The starting design was an 83-residue helical minibinder, modelled with its first helix lying across a mostly helical face of the bacterial S23 ribosomal protein.

Target sequence: MVENKFNFEDLRVYQLVLELVDRIYELTKNWPREEVFGLTNQLRRAIVSILLNIAEGSSRTKKDFKHFLDLARGSLYECIACLQVALNQKYLSREEYQELYSRLQTVSKMISALKRSIK

Starting binder sequence: SEDEDDENAAAILLGMASRLVGHQLIKDLRERGVEATADSMSRDDVEAALEAFLERLDLEASPDIAELIVDAVLEIFEEEAAQ

In silico complex, binder last:
């Protein structure tokens, strides 16, 4: 039996998501102050919600885990929607949007692959 | 076996997700001007900070998940202190 052991170095994906979190916080810190309780809060809530749903689901039965992964995917689409609004408001450039969209798509693929691996 | 692989993957994801939320809390604290280090925050301080952080985002975590997030923050503090 392989002992279950979390190791930062074993999870390259952890580093990718951490960089995404840092990027989103850095990006949103300069957004207009009127967005503190609006779009900024919505985006930060959505990214944290993805992580909480994965954490909650991973401690549950396989059926519940699949459900929480669906919830995480919903929060991921909320992140994209918030970024689209921010792009329209010119809070970020098209290049910044495309970079973040690509990283969120990578996370989406990871969630989908994880869900498929659960029998 | 598939069951062992599933259990290993779930535990890795649980640890990863908990640690990522912990990193988000630390980032939020530092953005708000809080000195978030091993010397400045006890476990009780981290627990209170996590509760406030989630409340501001209108989110909740089960007690077990909250405990794991707090553990992760304290681990991050110790790693930073060792650098």
């Amino acid at each position: 039996m392989v002992e279950n052991k979390f190791n930062f170095e074993d999870l390259r994906v952890y580093q990718l998501v951490l960089e995404l979190v840092d990027r989103i916080y850095e990006l949103t810190k300069n957004w207009p102050r009127e967005e503190v309780f609006g779009l900024t809060n919505q985006l930060r809530r959505a990214i944290v919600s993805i992580l909480l749903n994965i954490a909650e689901g991973s401690s549950r039965t396989k059926k519940d885990f699949k459900h929480f992964l669906d919830l995480a995917r919903g929060s991921l689409y909320e992140c994209i929607a918030c970024l689209q609004v921010a792009l329209n408001q010119k809070y970020l450039s098209r290049e910044e949007y495309q970079e973040l969209y690509s990283r969120l798509q990578t996370v989406s693929k990871m969630i989908s692959a994880l869900k498929r691996s659960i029998k | 076996s598939e069951d062992e692989d599933d259990e290993n993957a779930a535990a890795i994801l649980l640890g990863m997700a908990s640690r990522l939320v912990g990193h988000q809390l630390i980032k939020d604290l530092r953005e708000r001007g809080v000195e978030a280090t091993a010397d400045s925050m006890s476990r009780d301080d981290v627990e209170a900070a996590l509760e406030a952080f989630l409340e501001r985002l209108d989110l909740e975590a089960s007690p077990d998940i909250a405990e794991l997030i707090v553990d992760a923050v304290l681990e991050i503090f110790e790693e930073e202190a060792a650098q």

From helix 1, binder Leu13, Ala17, Leu20 and Val21 met a largely nonpolar strip of the target that included Tyr14, Leu18, Leu51, Leu52, Ala55 and Phe65. Binder Phe53 and Leu57 in helix 2, with Leu59 in the following loop, gathered around target Val48, while binder Ser62 and Ile65 reached target Glu56. All structures and effects on binding described here came from computational prediction, and none was measured.

The first candidate, A10R, was computed to be strongly favorable. Alanine at this helix 1 position had only grazed target Ser58. Arginine reached far enough to hydrogen-bond with the backbone of target Ser58 and Arg60 and to lie against Phe65. These additions apparently outweighed a lost salt bridge between binder Asp6 and target Lys62, and the candidate became the incumbent.

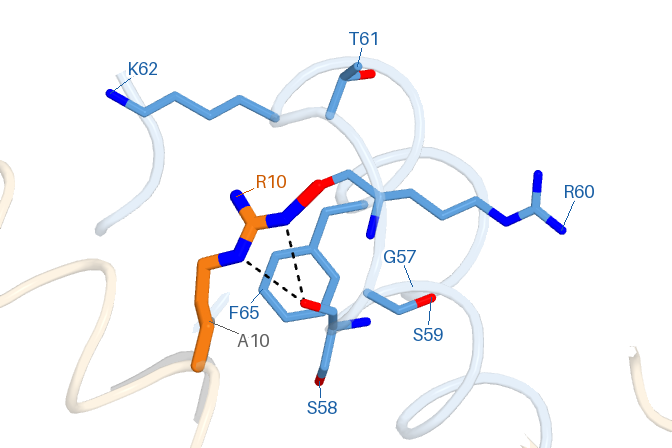
A10R beside target Ser58, Arg60 and Phe65, with the old side chain in gray, the new one in orange and target residues in blue. Here and below, any dashes link polar atoms that lie close in one sampled model; the text goes by what most predictions agree on, which may be fewer bonds.

M16L, also in helix 1, was computed to be unfavorable and was dropped. Methionine had spanned target Phe6, Asp10, Val13 and Tyr14, whereas leucine touched only Asp10 and Tyr14. A shorter, branched side chain probably could not cover this spread-out patch as the flexible methionine did.

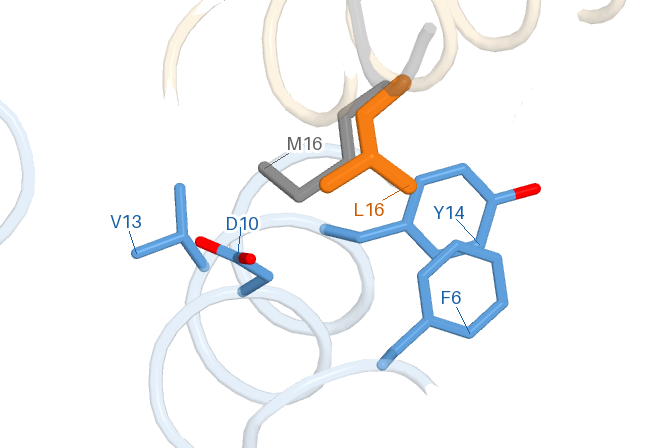
M16L with target Phe6, Asp10, Val13 and Tyr14.

For I65M in helix 3, the computed effect was strongly unfavorable. Isoleucine had rested on target Ala55 and Glu56, and methionine kept only Ala55. Binder Ala17 also lost target Ile54, and binder His23 lost its hydrogen bond to target Asp22. New polar contacts elsewhere evidently did not compensate, and Ile65 stayed.

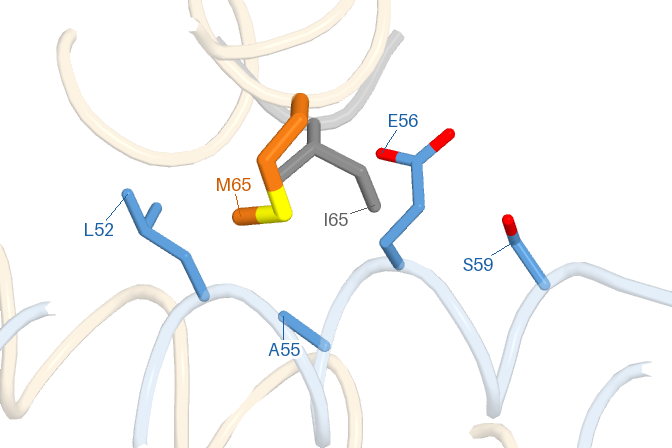
I65M near target Ala55 and Glu56.

L13R was computed to be highly unfavorable. Arginine met the same target residues as leucine, Phe65 and Leu114, but brought a charge to that nonpolar patch, a likely cost. One turn away in helix 1, binder Arg10 also lost its contact with target Phe65. The incumbent kept leucine.

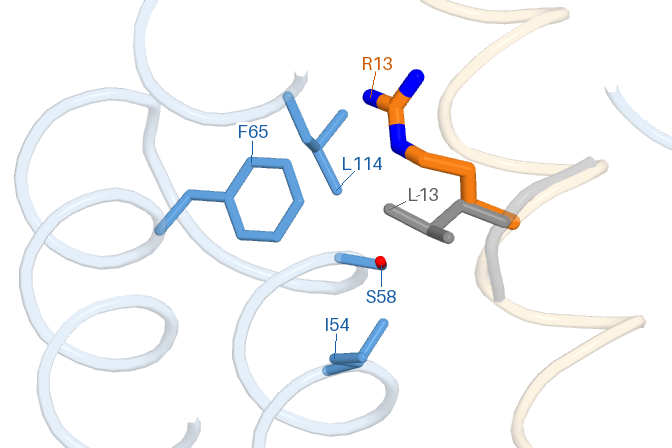
L13R beside target Phe65 and Leu114.

In the middle of helix 1, L20F carried a large computed penalty and was rejected. Both side chains contacted target Tyr14, Val17, Leu18 and Leu51, so the ring found no new partner. Meanwhile binder Ile12 and Met16 lost target Phe6, and binder His23 no longer bonded to target Asp22. The extra bulk may have disturbed how the helix sat.

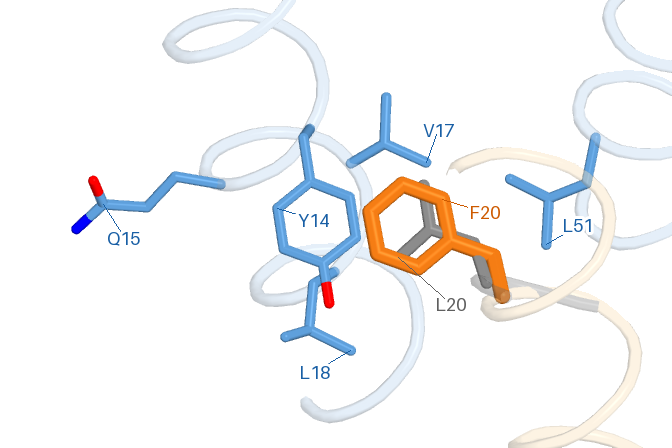
L20F among target Tyr14, Val17, Leu18 and Leu51.

The neighboring mutation V21A was computed to be strongly unfavorable too. Valine had touched both Leu51 and Leu52 of the target, while alanine reached only Leu51, probably leaving the nonpolar surface underfilled. Hydrogen bonds from binder Arg10 to target Arg60 and binder His23 to target Asp22 also disappeared. Valine was retained.

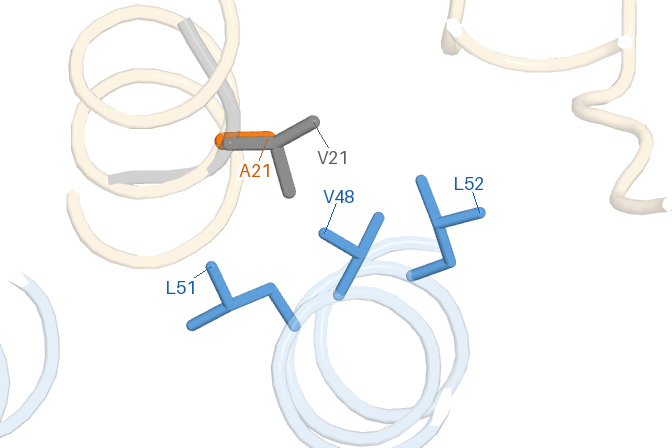
V21A with target Val48, Leu51 and Leu52.

L14R was computed to be favorable. Leucine in this helix 1 position had leaned on target Ala55. Arginine instead hydrogen-bonded to the backbone and side chain of target Ser58 and lay against Ser59. A long hydrogen-bond donor seemed to suit this polar end of the target helix, even though the bond from binder His23 to target Asp22 was lost. The incumbent became A10R/L14R.

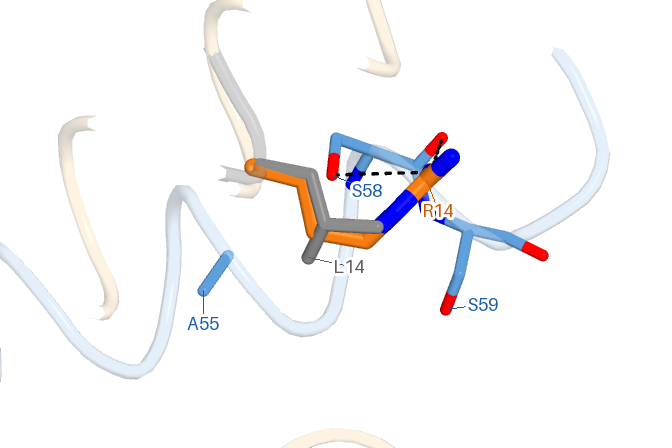
L14R near target Ala55, Ser58 and Ser59.

Tried on this new incumbent, I65M again gave a strongly unfavorable prediction and was discarded. As before, methionine held target Ala55 but not Glu56, and binder Ala17 parted from target Ile54. The repetition suggested that methionine in helix 3 unsettled the nearby packing of helix 1.

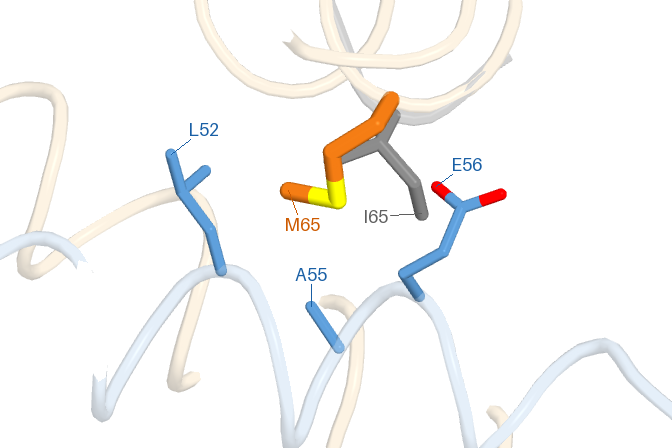
I65M with target Leu52, Ala55 and Glu56.

R19K, in helix 1, was computed to be neutral. Lysine still lay against target Tyr14 but lacked arginine's hydrogen bond to it, and the salt bridge from binder Lys27 to target Asp22 also went. Neither polar contact appeared decisive. With nothing gained, Arg19 remained.

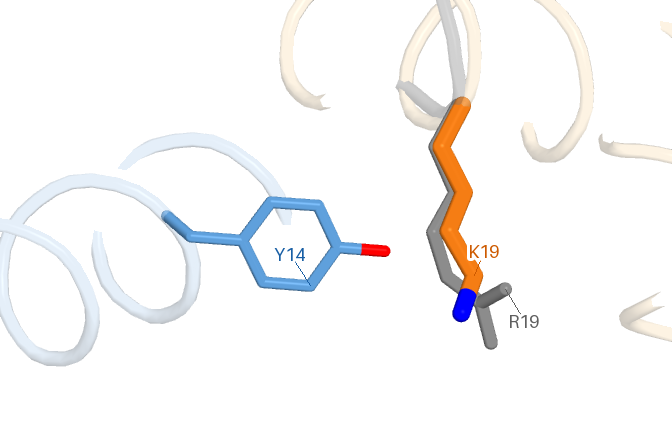
R19K beside target Tyr14.

The computed effect of R14S was unfavorable, so arginine stayed. Serine hydrogen-bonded to the backbone of target Ala55 and, through its own backbone, to Ser58. It gave up arginine's bonds to Ser58 and its contact with Ser59, which suggested that reach mattered here as well as polarity.

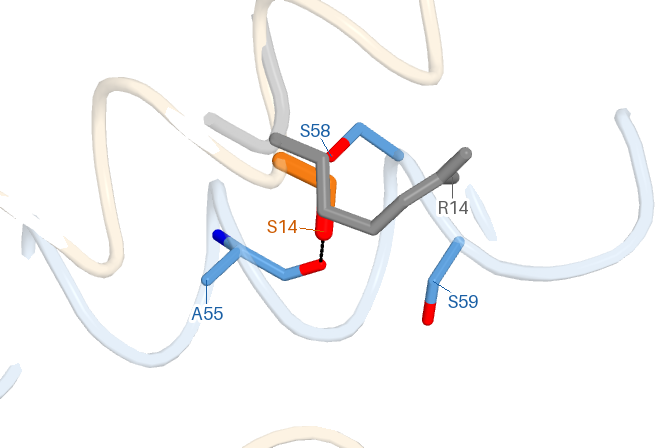
R14S with target Ala55, Ser58 and Ser59.

S62H, in the loop before helix 3, made essentially no computed difference and was not kept. Serine had hydrogen-bonded to target Glu56 through both backbone and side chain, whereas histidine only brushed it. Those bonds may have been worth little because water competes for exposed polar groups.

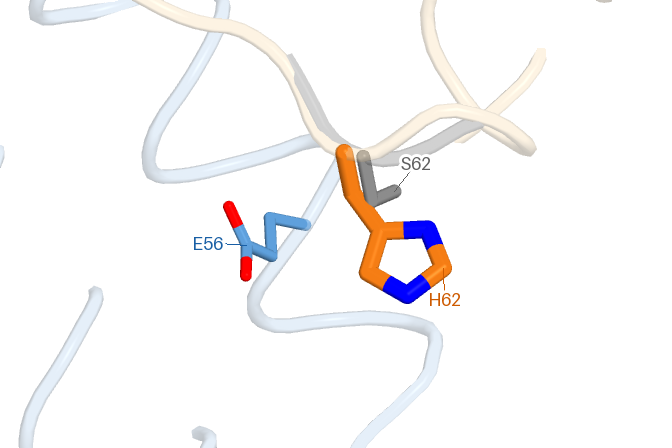
S62H next to target Glu56.

L13F was computed to be strongly unfavorable. In this incumbent, binder Leu13 sat against target Ile54 and Leu114. Phenylalanine kept only Leu114, and binder Met16 lost target Asp10, although some contacts formed elsewhere. Together with L13R, this implied that the site needed leucine's size and shape, and that hydrophobicity alone was insufficient. The mutation was dropped.

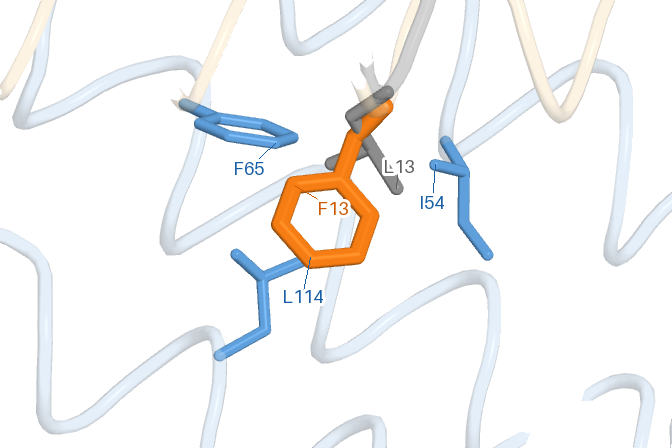
L13F among target Ile54, Phe65 and Leu114.

Further along helix 1, Q24D came out neutral in the computation. Glutamine had contacted target Val21, Tyr25 and Val48, and aspartate kept the valines but not the tyrosine. Binder His23 gained contact with target Val21 and regained its hydrogen bond to Asp22, perhaps offsetting that loss. The incumbent was unchanged.

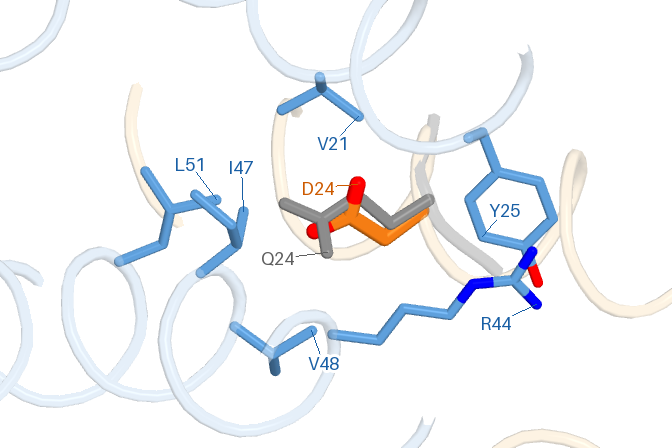
Q24D near target Val21, Tyr25 and Val48.

At the same position, Q24A was computed to be favorable. Alanine touched only target Tyr25 and nothing was gained elsewhere, so the contacts did not explain the result. Possibly alanine helped by favoring the helix, or by sparing the nonpolar surface a polar group that both glutamine and aspartate placed there. The incumbent became A10R/L14R/Q24A.

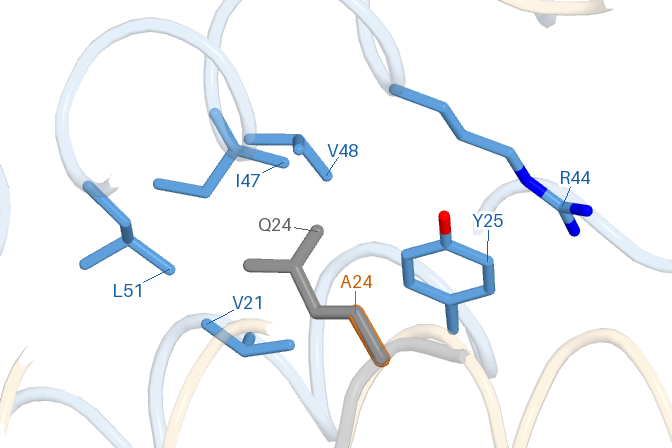
Q24A near target Val21, Tyr25 and Val48.

D58E, in the loop after helix 2, was computed to be neutral and was not adopted. Aspartate had scarcely reached target Arg45, and the longer glutamate formed a salt bridge with it. The attraction may have been cancelled by the cost of desolvating and ordering flexible charged side chains.

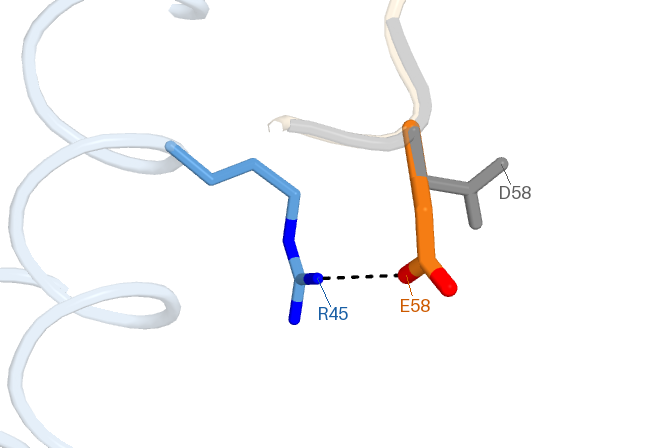
D58E beside target Arg45.

With L57R in helix 2, the prediction was strongly unfavorable. Leucine had nestled against target Arg44, Arg45 and Val48. Arginine retained only Arg45, adding a hydrogen bond from its own backbone, while binder Arg14 lost its bonds to the side chains of target Ser58 and Ser59. Lost nonpolar packing and a positive charge beside the target's arginines were plausible causes. Leucine stayed.

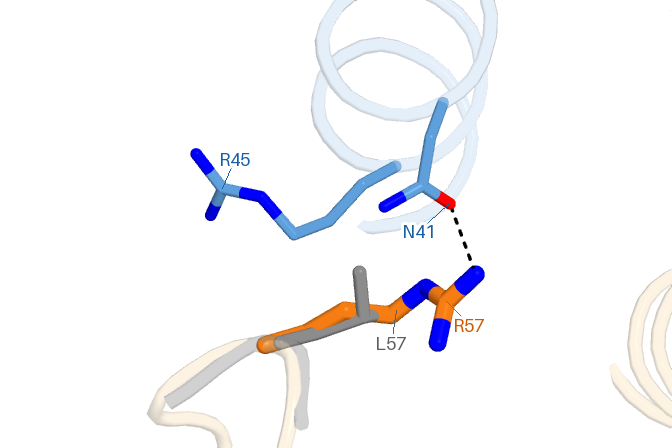
L57R near target Asn41 and Arg45, with the old binder laid onto the new pose.

N8Q had no appreciable computed effect and was left out. Neither asparagine nor glutamine made a lasting contact with the target from this early position in helix 1, consistent with a conservative change outside the interface.

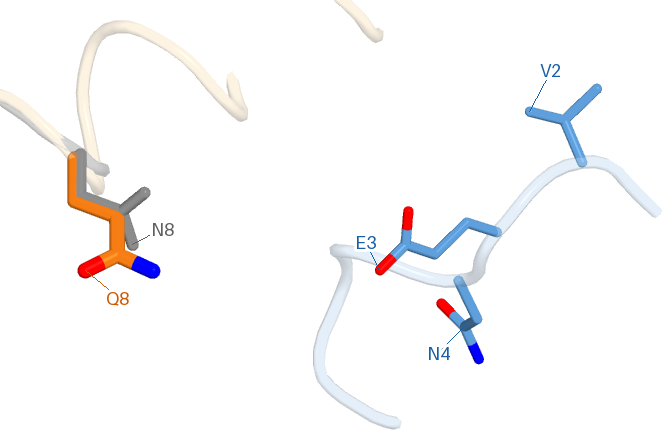
N8Q with target Val2, Glu3 and Asn4.

I65D was computed to be neutral. Aspartate kept isoleucine's contact with target Ala55 but put a negative charge near Glu56. Binder Arg14 lost its hydrogen bonds to target Ser58 and Ser59 and settled against Ala55. The contacts did not explain why this was tolerated when methionine had not been, though length may have mattered more than polarity at this position. The incumbent kept isoleucine.

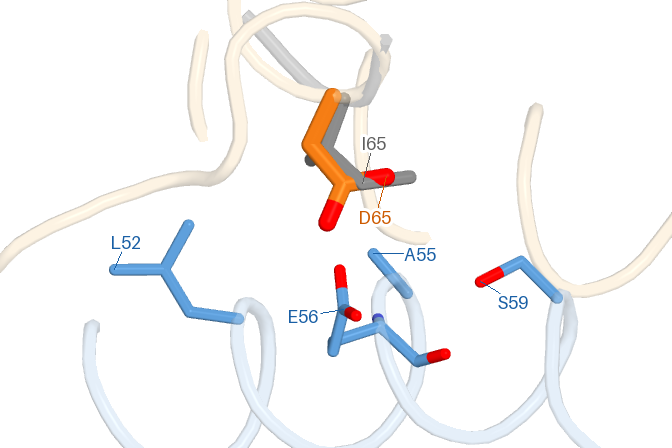
I65D beside target Ala55, Glu56 and Ser59.

L54Y in helix 2 was computed to be unfavorable and was rejected. Leucine and tyrosine alike only skimmed target Leu52. Binder Leu59 lost target Ser49, while binder Glu31 gained target Lys29. The cost may have been indirect, with the larger ring disturbing the binder's own packing and the adjacent loop.

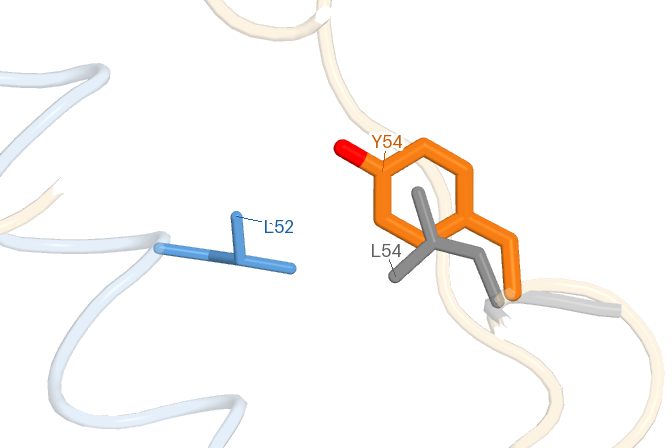
L54Y next to target Leu52.

The best design overall was A10R/L14R/Q24A, computed to be far more favorable than the start, with a confidently predicted interface.

Final binder sequence: SEDEDDENARAILRGMASRLVGHALIKDLRERGVEATADSMSRDDVEAALEAFLERLDLEASPDIAELIVDAVLEIFEEEAAQ

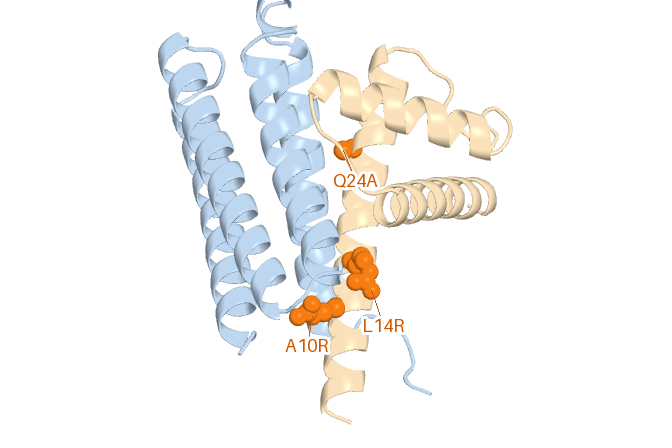
The whole final complex, with the target in pale blue, the binder in pale orange and the side chains of A10R/L14R/Q24A as orange spheres.

Against this target, the predictions favored a closely fitted nonpolar face on binder helix 1: Leu13 against target Ile54, Phe65 and Leu114, Met16 stretching from target Phe6 to Tyr14, and Leu20 and Val21 around target Leu51. Binder Leu57 supplied a further anchor beside target Val48, along with Phe53 and Leu59, which were not varied. At the edge of this face, the predictions preferred long hydrogen-bond donors, Arg10 and Arg14, reaching target Ser58 through Arg60. At binder position 24 they preferred a small alanine.

The changes to avoid, by the same predictions, were aromatic rings at binder positions 13, 20 and 54, arginine at 13 or 57, shorter side chains at 14, 16 and 21, and methionine at 65. The polar substitutions tried at 8, 19, 58 and 62 mattered little, even when they made a salt bridge or broke a hydrogen bond.